Engineer: The binder covers a stretch of β-sheet and neighbouring loops on the target, a lipocalin-like domain-containing protein from Parabacteroides. What holds our 74-residue minibinder there?

Target sequence: MFGKWQLQKVEASGNVQNVDTVYFNFEHSLFMYQVYVTEIDSFRHQYGYNTLEGEKTLLLELENDPRPISKFLPYTDWNSSKQTYTIDKLESKQLILSREGKTYTFRKF

Starting design: MKRYFLVAVPKKDKEKLRELLEELKKEDPGFEYVFSKPDPERNNVLVEISDDGSDIKREVFKVSDGIIVMEYEN

Structure prediction before any mutation:
């Protein structure tokens, strides 16, 4: 899972939303969530940890210090500092995650 | 060009890393770093580093066998 992954689309309830501003970064136990915010031509990011439980369960956690996570969450579809995904597919150039009826398709960046 | 690094350091080695980062900062006004608050449930502390050309990966790996480095761009 190592590297930088760019979100391409989110699918839910038969709908497809194309997205190209969100990046997930992985290095060993490290995780970084990056969002390009077009309105200000700038990135916002938050970092923390990833944990793989078994082969298919990805646990992500973002730190709350020194930058309060409350300032970052509005750029995401997360409602807390922690999120769990199922890994539906992991290949050299494609990562597919799912949670709560949504499917997230990433390309290797 | 400015480069950015997220570094995990074992708690036992945090002070050694901080001392190295202070030395690097004295040599380069553009060098910045910020530690996260230690989490009592974790054995690592995270630090975000920005620099404009030093070999930061090489230097931080000298501090501890437990160092993890993620290089990223913003």
């Amino acid at each position: 899972m190592f590297g930088k992954w760019q979100l391409q689309k989110v699918e839910a309830s038969g709908n497809v939303q194309n997205v190209d501003t969100v990046y997930f970064n992985f290095e060993h136990s490290l995780f970084m969530y990056q969002v390009y915010v077009t309105e200000i031509d700038s990135f916002r990011h938050q970092y923390g940890y990833n944990t793989l439980e078994g082969e298919k369960t990805l646990l992500l956690e973002l730190e709350n210090d020194p930058r309060p996570i409350s300032k970052f969450l509005p750029y995401t579809d997360w409602n807390s500092s922690k999120q769990t995904y199922t890994i539906d597919k992991l290949e050299s150039k494609q990562l597919i995650l799912s949670r709560e009826g949504k499917t997230y398709t990433f390309r290797k960046f | 060009m400015k480069r950015y690094f997220l570094v995990a350091v074992p708690k036992k080695d945090k002070e050694k890393l901080r001392e190295l980062l202070e030395e690097l900062k004295k040599e380069d006004p553009g060098f910045e770093y910020v530690f996260s608050k230690p989490d009592p449930e974790r054995n690592n502390v995270l630090v975000e580093i920005s620099d404009d050309g030093s070999d930061i990966k090489r230097e931080v790996f000298k501090v501890s066998d437990g160092i993890i480095v993620m290089e990223y761009e913003n």

Analyst: Every structure and binding effect here is computed, not measured. The binder's Leu6, Leu46, Ile68 and Met70 cover a largely hydrophobic patch that includes the target's Leu30, Met32, Tyr47 and Tyr49. Nearby, binder Arg42 forms a salt bridge with target Glu61, and binder Glu48 with target Arg67. The binder's tail reaches target Gln34 and His45.

Engineer: All mutations are in the binder. What happens with Ala8 to Ser, Asp39 to Asn and Asn44 to Thr?

Analyst: This mutant is predicted to diminish binding sharply. Ala8 only grazes target Leu30, Asn44 grazes target Tyr49, and Asp39 sits near the like charge of target Glu61. No reliable binding arrangement emerges, which those contacts don't explain.

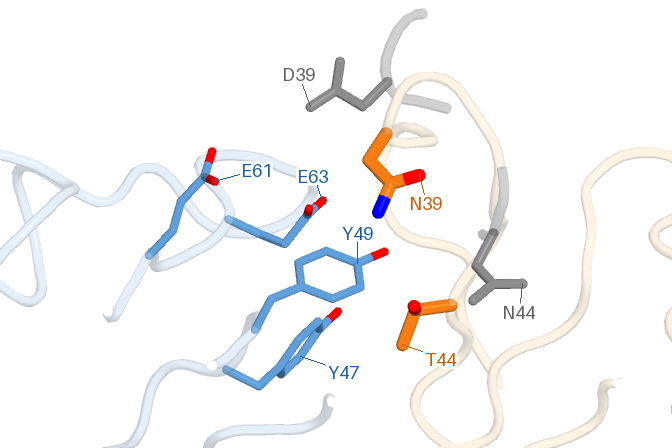
Asn44 to Thr and Asp39 to Asn overlaid on the earlier pose, with old side chains gray, new ones orange, and target Tyr47, Tyr49, Glu61 and Glu63 blue. Each close-up shows one of several predicted models, with close polar atoms joined by dashes; the text follows the consensus of the predictions, so the two can differ.

Engineer: And Arg42 to Asn, Asp51 to Val, Met70 to Leu and Asn74 to Val?

Analyst: They are predicted to diminish binding greatly, leaving the placement uncertain. Asn42 lacks the charge that pairs with target Glu61, and valine's side chain cannot make Asn74's hydrogen bonds to target Gln34 and His45. Either could matter, as could branching at Met70.

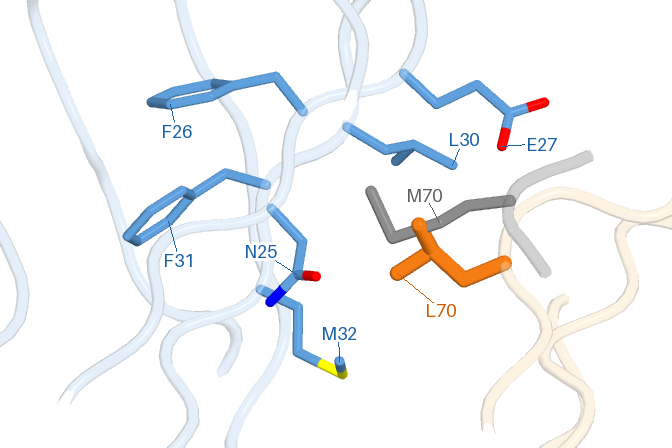
Met70 to Leu beside target Asn25, Phe26, Glu27, Leu30, Phe31 and Met32.

Engineer: What about Lys12 to Glu, Ser36 to Gly, Asp39 to Asn and Glu73 to Val?

Analyst: This set is predicted to boost binding and becomes the best design so far. Loop residue Asn39 sheds the charge near target Glu61 and hydrogen-bonds to target Glu63, plausibly turning repulsion into attraction. However, that mutation was also in the first mutant, and none is isolated here. Glu12 stays off the interface, Gly36 hardly meets it, and Val73 keeps the backbone bond to target Gln34. Binder Ala8 now rests against target Leu30, while binder Asn74 loses target Gln34 and Phe43.

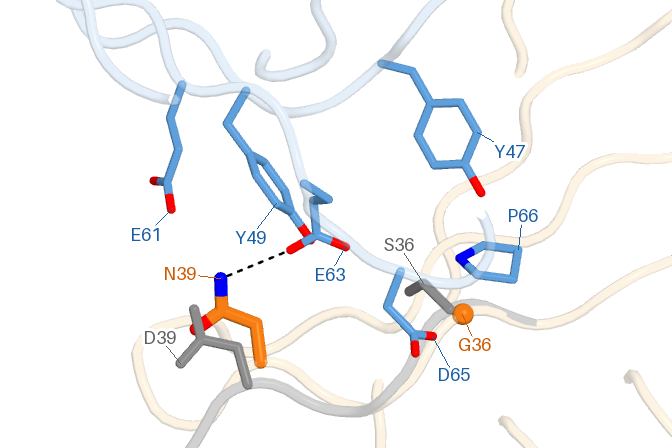
Ser36 to Gly and Asp39 to Asn near target Glu61, Glu63, Asp65 and Pro66.

Engineer: With those four carried forward, what do Ala8 to Ser, Lys57 to Arg and Asp65 to Ser do?

Analyst: Predicted binding is greatly diminished, and no dependable complex forms. Of the original residues only Ala8, in the first strand, has a steady partner, target Leu30. The cause is unclear.

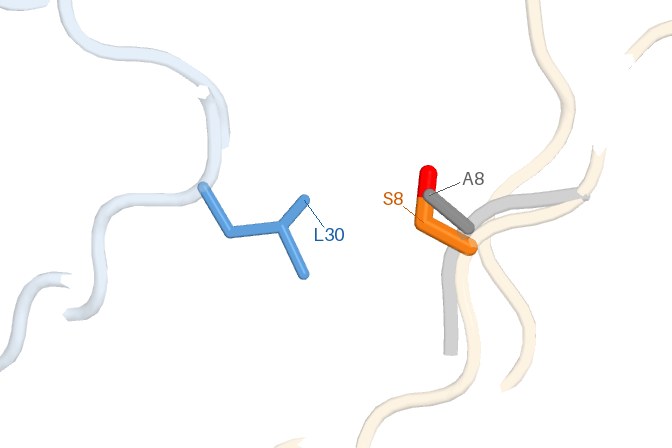
Ala8 to Ser overlaid on the earlier pose, beside target Leu30.

Engineer: Phe35 to Leu, Lys37 to His, Arg42 to Met and Tyr72 to Leu?

Analyst: A large drop in binding is predicted, with no settled orientation. Methionine cannot keep Arg42's salt bridge to target Glu61, and leucine lacks the ring that Tyr72 lays against target Met32 and His45. Both losses may contribute.

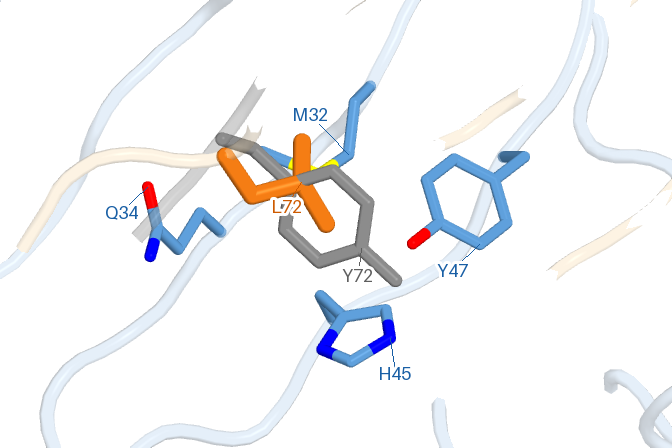
Tyr72 to Leu near target Met32, Gln34, His45 and Tyr47.

Engineer: How about Gly36 to Leu, Lys37 to Tyr, Asn44 to Asp and Val73 to Leu?

Analyst: These are predicted to diminish binding steeply. Leu36 gains packing against target Tyr47 and Pro66, and Leu73 keeps its backbone bond, but Tyr37 loses the backbone bond to target Asp65. The binder's Arg42 salt bridge also goes, as does binder Val34's contact with Pro66. Added bulk may displace the loop, and Asp44 brings negative charge toward an acidic area.

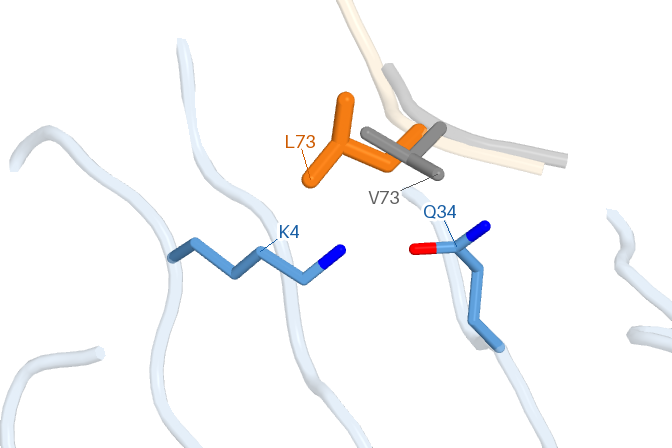
Val73 to Leu beside target Lys4 and Gln34.

Engineer: Asn39 to Gln, Leu46 to Val and Ile68 to Pro?

Analyst: The mutant is predicted to diminish binding substantially. Gln39 still bonds to target Glu63, but Val46, Pro68 and the unchanged binder Leu6 all lose target Leu30. That probably leaves the hydrophobic centre poorly covered, and proline, lacking a backbone NH, may disturb the fourth strand.

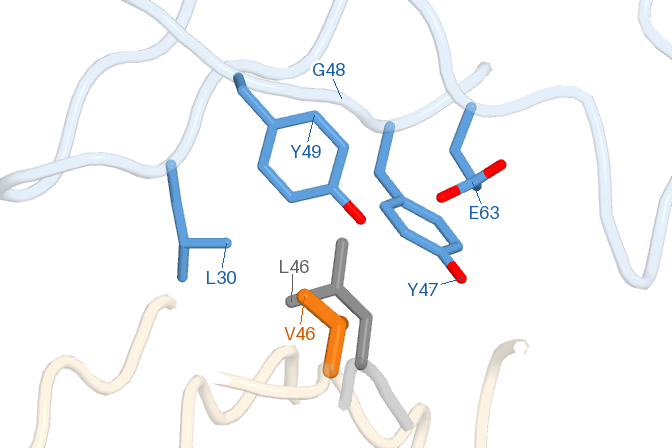
Leu46 to Val near target Leu30, Tyr47, Gly48 and Tyr49.

Engineer: Suppose we take Ala8 to Gln, Asp28 to Leu, Arg42 to His and Leu46 to Ile.

Analyst: Binding is predicted to diminish markedly. Ile46 keeps leucine's partners and Gln8 adds a hydrogen bond to target Ser29, but His42 offers target Glu61 a hydrogen bond in place of the salt bridge. Binder Leu6 leaves target Leu30, and binder Met70 leaves target Met32. The new bond apparently doesn't compensate.

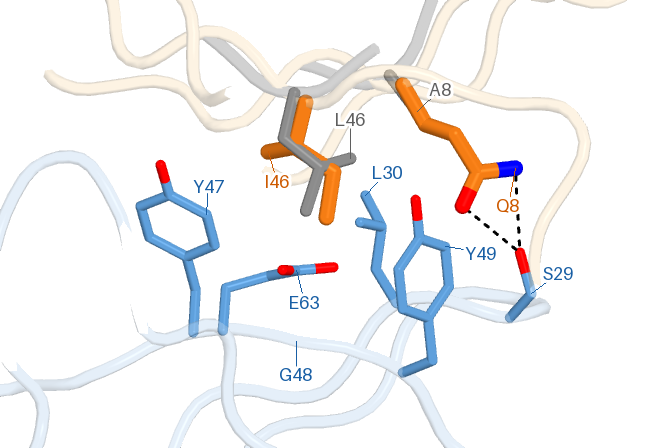
Leu46 to Ile and Ala8 to Gln near target Ser29, Leu30, Tyr47 and Tyr49.

Engineer: What of Glu48 to Arg, Val69 to Gln and Tyr72 to Asp?

Analyst: They are predicted to diminish binding severely, with no trustworthy fit. Glu48, in the third strand, bonds to target His45 and pairs with target Arg67, which would probably repel another arginine. Asp72 also puts a charge where a ring covered target Met32.

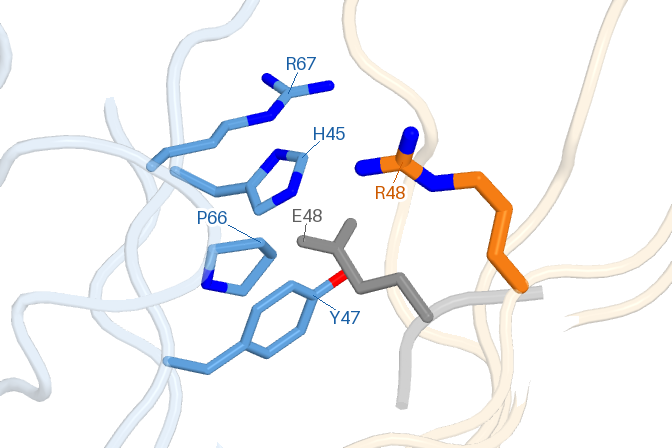
Glu48 to Arg near target His45, Tyr47, Pro66 and Arg67.

Engineer: And Glu48 to Lys, with Val69 to Phe and Asn74 to Met?

Analyst: Here too, predicted binding is much diminished. Lys48 keeps a hydrogen bond to target His45 but loses target Tyr47 and the Arg67 salt bridge, consistent with a preference for negative charge there. Met74 trades its hydrogen bond for packing against target Phe43 and His45, while Phe69 remains marginal.

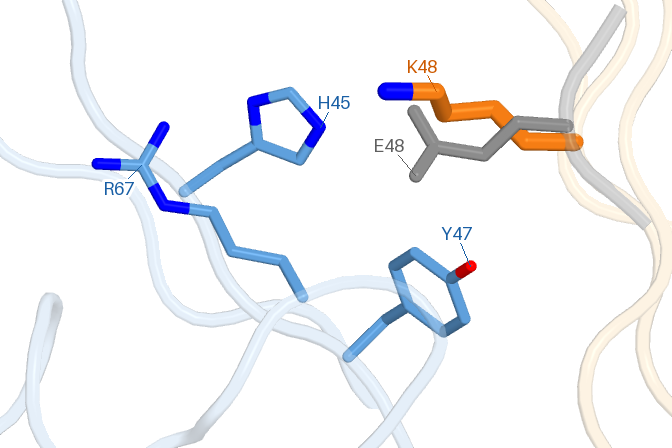
Glu48 to Lys beside target His45, Tyr47 and Arg67.

Engineer: Phe35 to Ala, Arg42 to Trp and Met70 to Ile?

Analyst: The prediction is a heavy loss of binding. Trp42 lies against target Ser29 and Tyr49 and hydrogen-bonds to target Glu61, but carries no charge. Ile70 keeps target Glu27, Leu30 and Met32 while losing Asn25, Phe26 and Phe31. Methionine's long, flexible chain seems to reach where a branched one cannot.

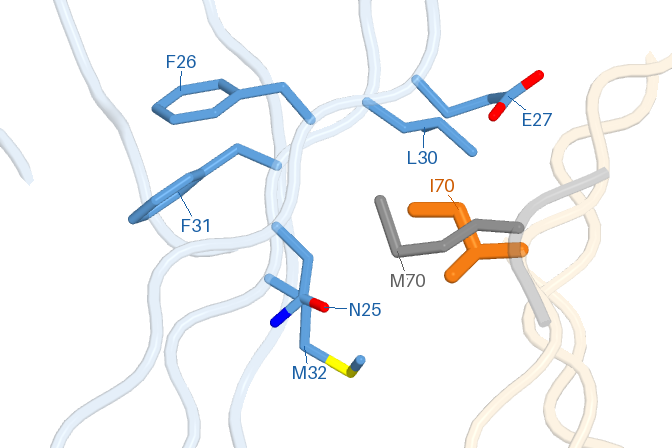
Met70 to Ile beside target Asn25, Phe26, Glu27, Leu30, Phe31 and Met32.

Engineer: What comes of Phe35 to Pro, Arg42 to Lys, Leu46 to Ala and Glu48 to Arg?

Analyst: Together they are predicted to diminish binding drastically, and the binder finds no clear seat. Lys42 preserves the charge, but Ala46 is likely too small to cover target Tyr47 and Tyr49, Arg48 reverses the charge facing target Arg67, and Pro35 may distort the second strand.

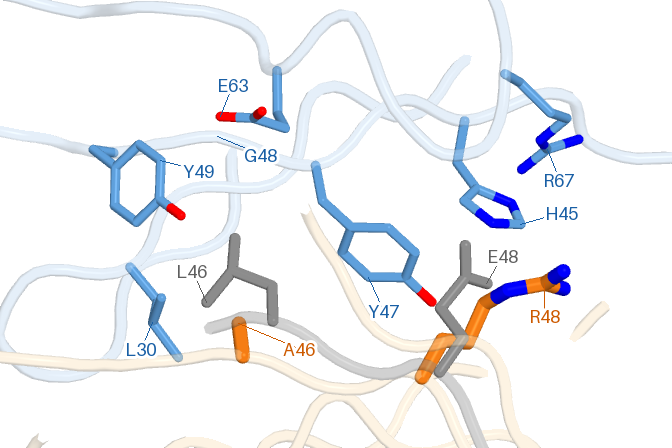
Leu46 to Ala and Glu48 to Arg near target Leu30, Tyr47, Tyr49 and Arg67.

Engineer: Arg42 to Ile, Val69 to Lys and Asn74 to Gln?

Analyst: Predicted binding falls a long way, and the docking is unresolved. Val69 only brushes target Glu27, and glutamine could in principle mimic Asn74's bond to target His45. Ile42 cannot pair with target Glu61, making it a reasonable suspect.

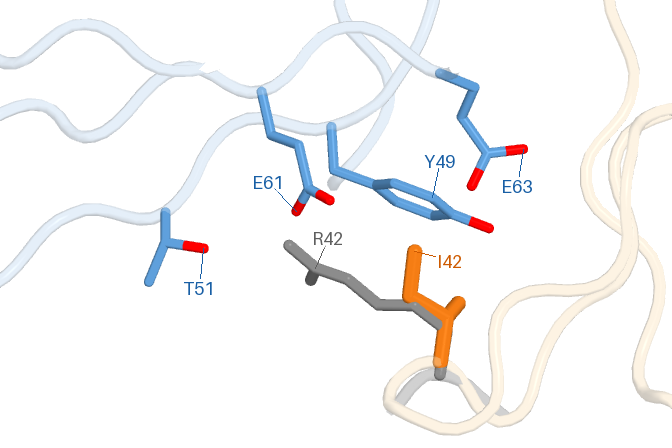
Arg42 to Ile overlaid on the earlier pose, near target Tyr49, Thr51, Glu61 and Glu63.

Engineer: How do Phe35 to Lys, Leu46 to Ile and Glu48 to Lys fare?

Analyst: They are predicted to diminish binding strongly, with no credible complex. Isoleucine held position 46's contacts in an earlier mutant, so suspicion falls more on Lys48 facing target Arg67. Phe35 scarcely meets target Pro66, though it might support the binder's fold.

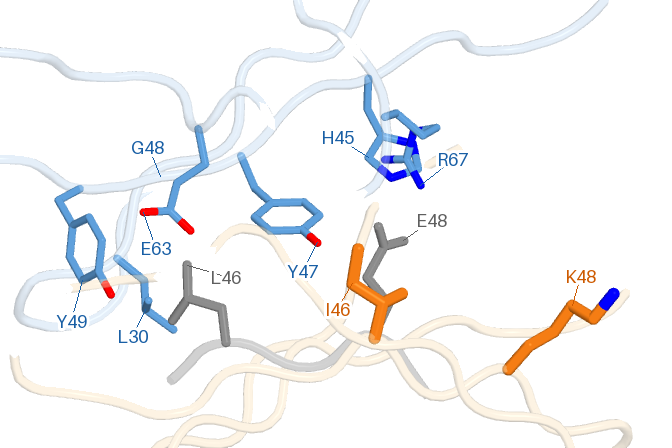
Leu46 to Ile and Glu48 to Lys overlaid on the earlier pose, near target Tyr47, Tyr49 and Arg67.

Engineer: What about Ala8 to Ser, Arg18 to Glu and Asp51 to Thr?

Analyst: This combination is predicted to boost binding, making it the best design so far. Ser8 touches target Leu30 as alanine did, and neither Glu18, in the first helix, nor Thr51, in the third strand, steadily meets the target. Elsewhere, binder Asn44 gains packing and a hydrogen bond with target Tyr49, binder Asn74 switches its bond from target His45 to Gln34, and binder Leu46 loses target Gly48. Any benefit looks indirect. Ser8 also appeared in two poorer mutants, so its effect can't be separated from its companions'.

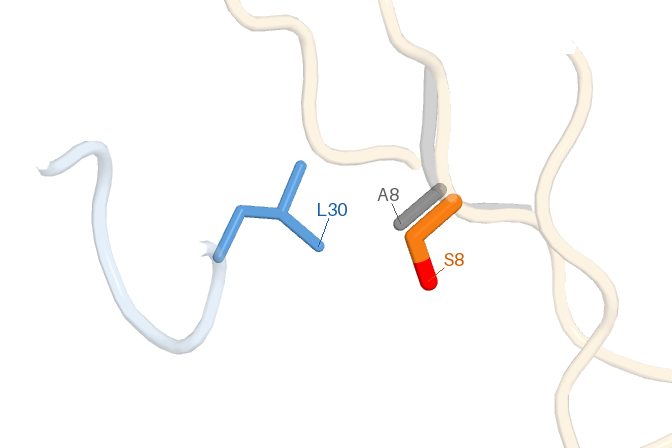
Ala8 to Ser beside target Leu30.

Engineer: Keeping those three, what happens with Lys37 to Pro, Met70 to Tyr and Tyr72 to Leu?

Analyst: The mutant is predicted to diminish binding. Tyr70 hydrogen-bonds to target Asn25 but gives up target Phe26, Leu30, Phe31 and Met32, probably a poor trade. Leu72 exchanges target His45 for Gln34. Pro37 still touches target Asp65, yet binder Asn39 and Arg42 lose their links to the target's glutamates.

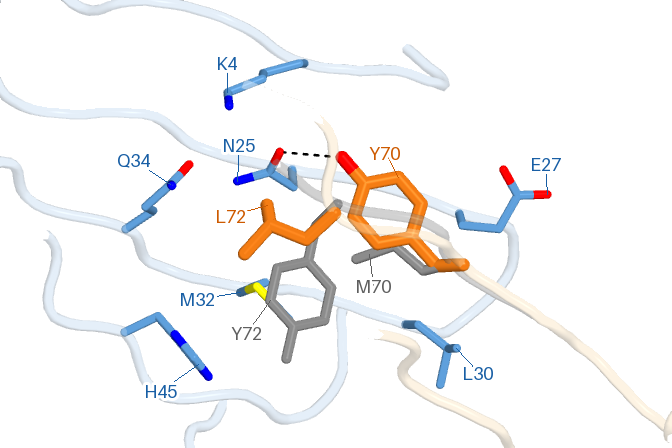
Met70 to Tyr and Tyr72 to Leu near target Asn25, Leu30, Met32, Gln34 and His45.

Engineer: Leu6 to Phe, Glu48 to Lys and Tyr72 to Lys?

Analyst: Binding is predicted to diminish sharply, with no convincing arrangement. Phe6 may crowd the space among target Leu30, Met32 and Tyr47. Lys48 again faces target Arg67, and Lys72 replaces aromatic packing with charge.

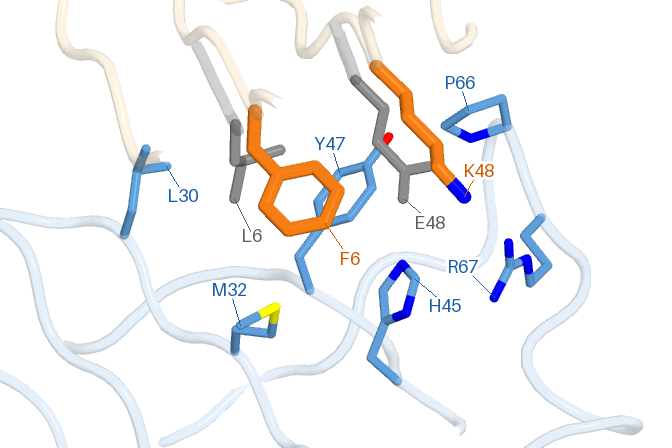
Glu48 to Lys and Leu6 to Phe near target Leu30, Met32, Tyr47 and Arg67.

Engineer: And Val34 to Thr, Leu46 to Gln, Glu48 to Gln and Met70 to Phe?

Analyst: These are predicted to diminish binding considerably, and the binder's position is left in doubt. Thr34 and Gln46 add polarity where the originals packed against target Pro66 and the target's tyrosines, respectively. Gln48 cannot form the salt bridge, and a rigid ring may not follow Met70's path.

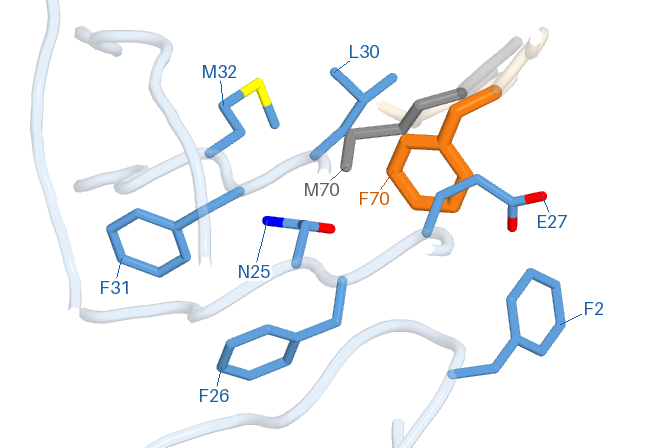
Met70 to Phe beside target Asn25, Phe26, Glu27, Leu30, Phe31 and Met32.

Engineer: What do Lys37 to Asn, Arg42 to Leu, Ile68 to Leu and Val73 to Ile give?

Analyst: They are predicted to diminish binding. Asn37 gains a backbone bond to target Asp65, and Ile73 keeps those to target Lys4 and Gln34. Leu42 retains target Tyr49 without the salt bridge, Leu68 loses target Glu27, and binder Ser8 and Asn44 lose their partners. Packing alone seems a poor substitute for arginine.

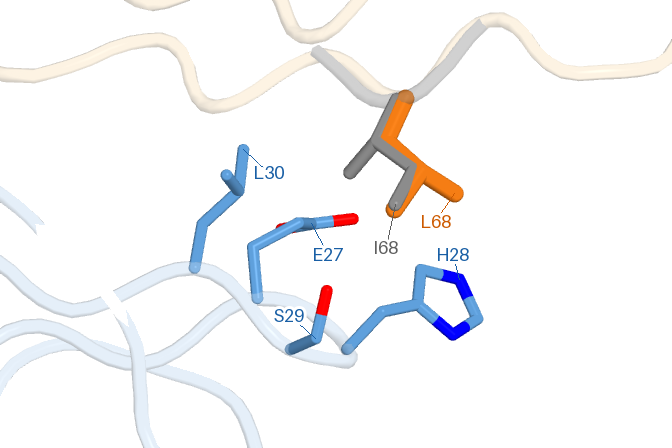
Ile68 to Leu beside target Glu27, His28, Ser29 and Leu30.

Engineer: Which design is best overall?

Analyst: The one carrying Ala8 to Ser, Lys12 to Glu, Arg18 to Glu, Ser36 to Gly, Asp39 to Asn, Asp51 to Thr and Glu73 to Val. It is predicted to bind better than the start, with a confidently modelled interface.

Final design: MKRYFLVSVPKEDKEKLEELLEELKKEDPGFEYVFGKPNPERNNVLVEISTDGSDIKREVFKVSDGIIVMEYVN

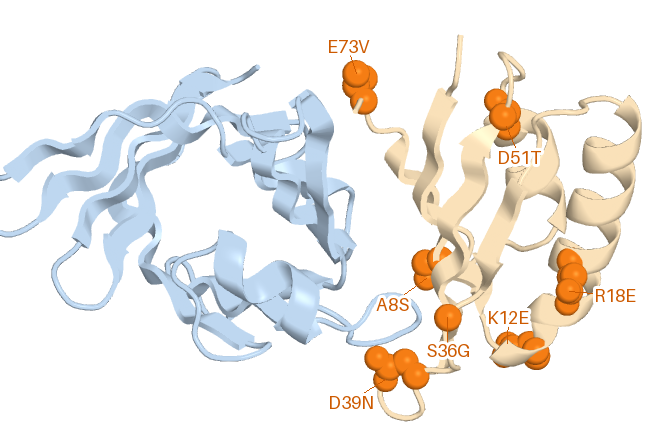
The final complex, with target pale blue, binder pale orange, and side chains that differ from the start as orange spheres.

Engineer: So what does this target want from a binder?

Analyst: Mutations always came in groups, so each preference is an inference. The predictions favor a hydrophobic centre of binder Leu6, Leu46, Ile68 and flexible Met70 over target Leu30, Met32, Tyr47 and Tyr49, with binder Tyr72's ring against target Met32 and His45. They favor matched charges at the edges: binder Arg42 for target Glu61, and binder Glu48 for target Arg67. Neutral, polar binder Asn39, Asn44 and Asn74 suit target Glu63, Tyr49 and Gln34, respectively, while binder position 73 bonds through its backbone.

They disfavor removing either salt bridge, especially by placing positive charge at binder position 48, as well as shrinking Leu46 or putting branched or aromatic side chains at position 70. A new contact generally isn't predicted to pay when it costs central packing or a charge pair.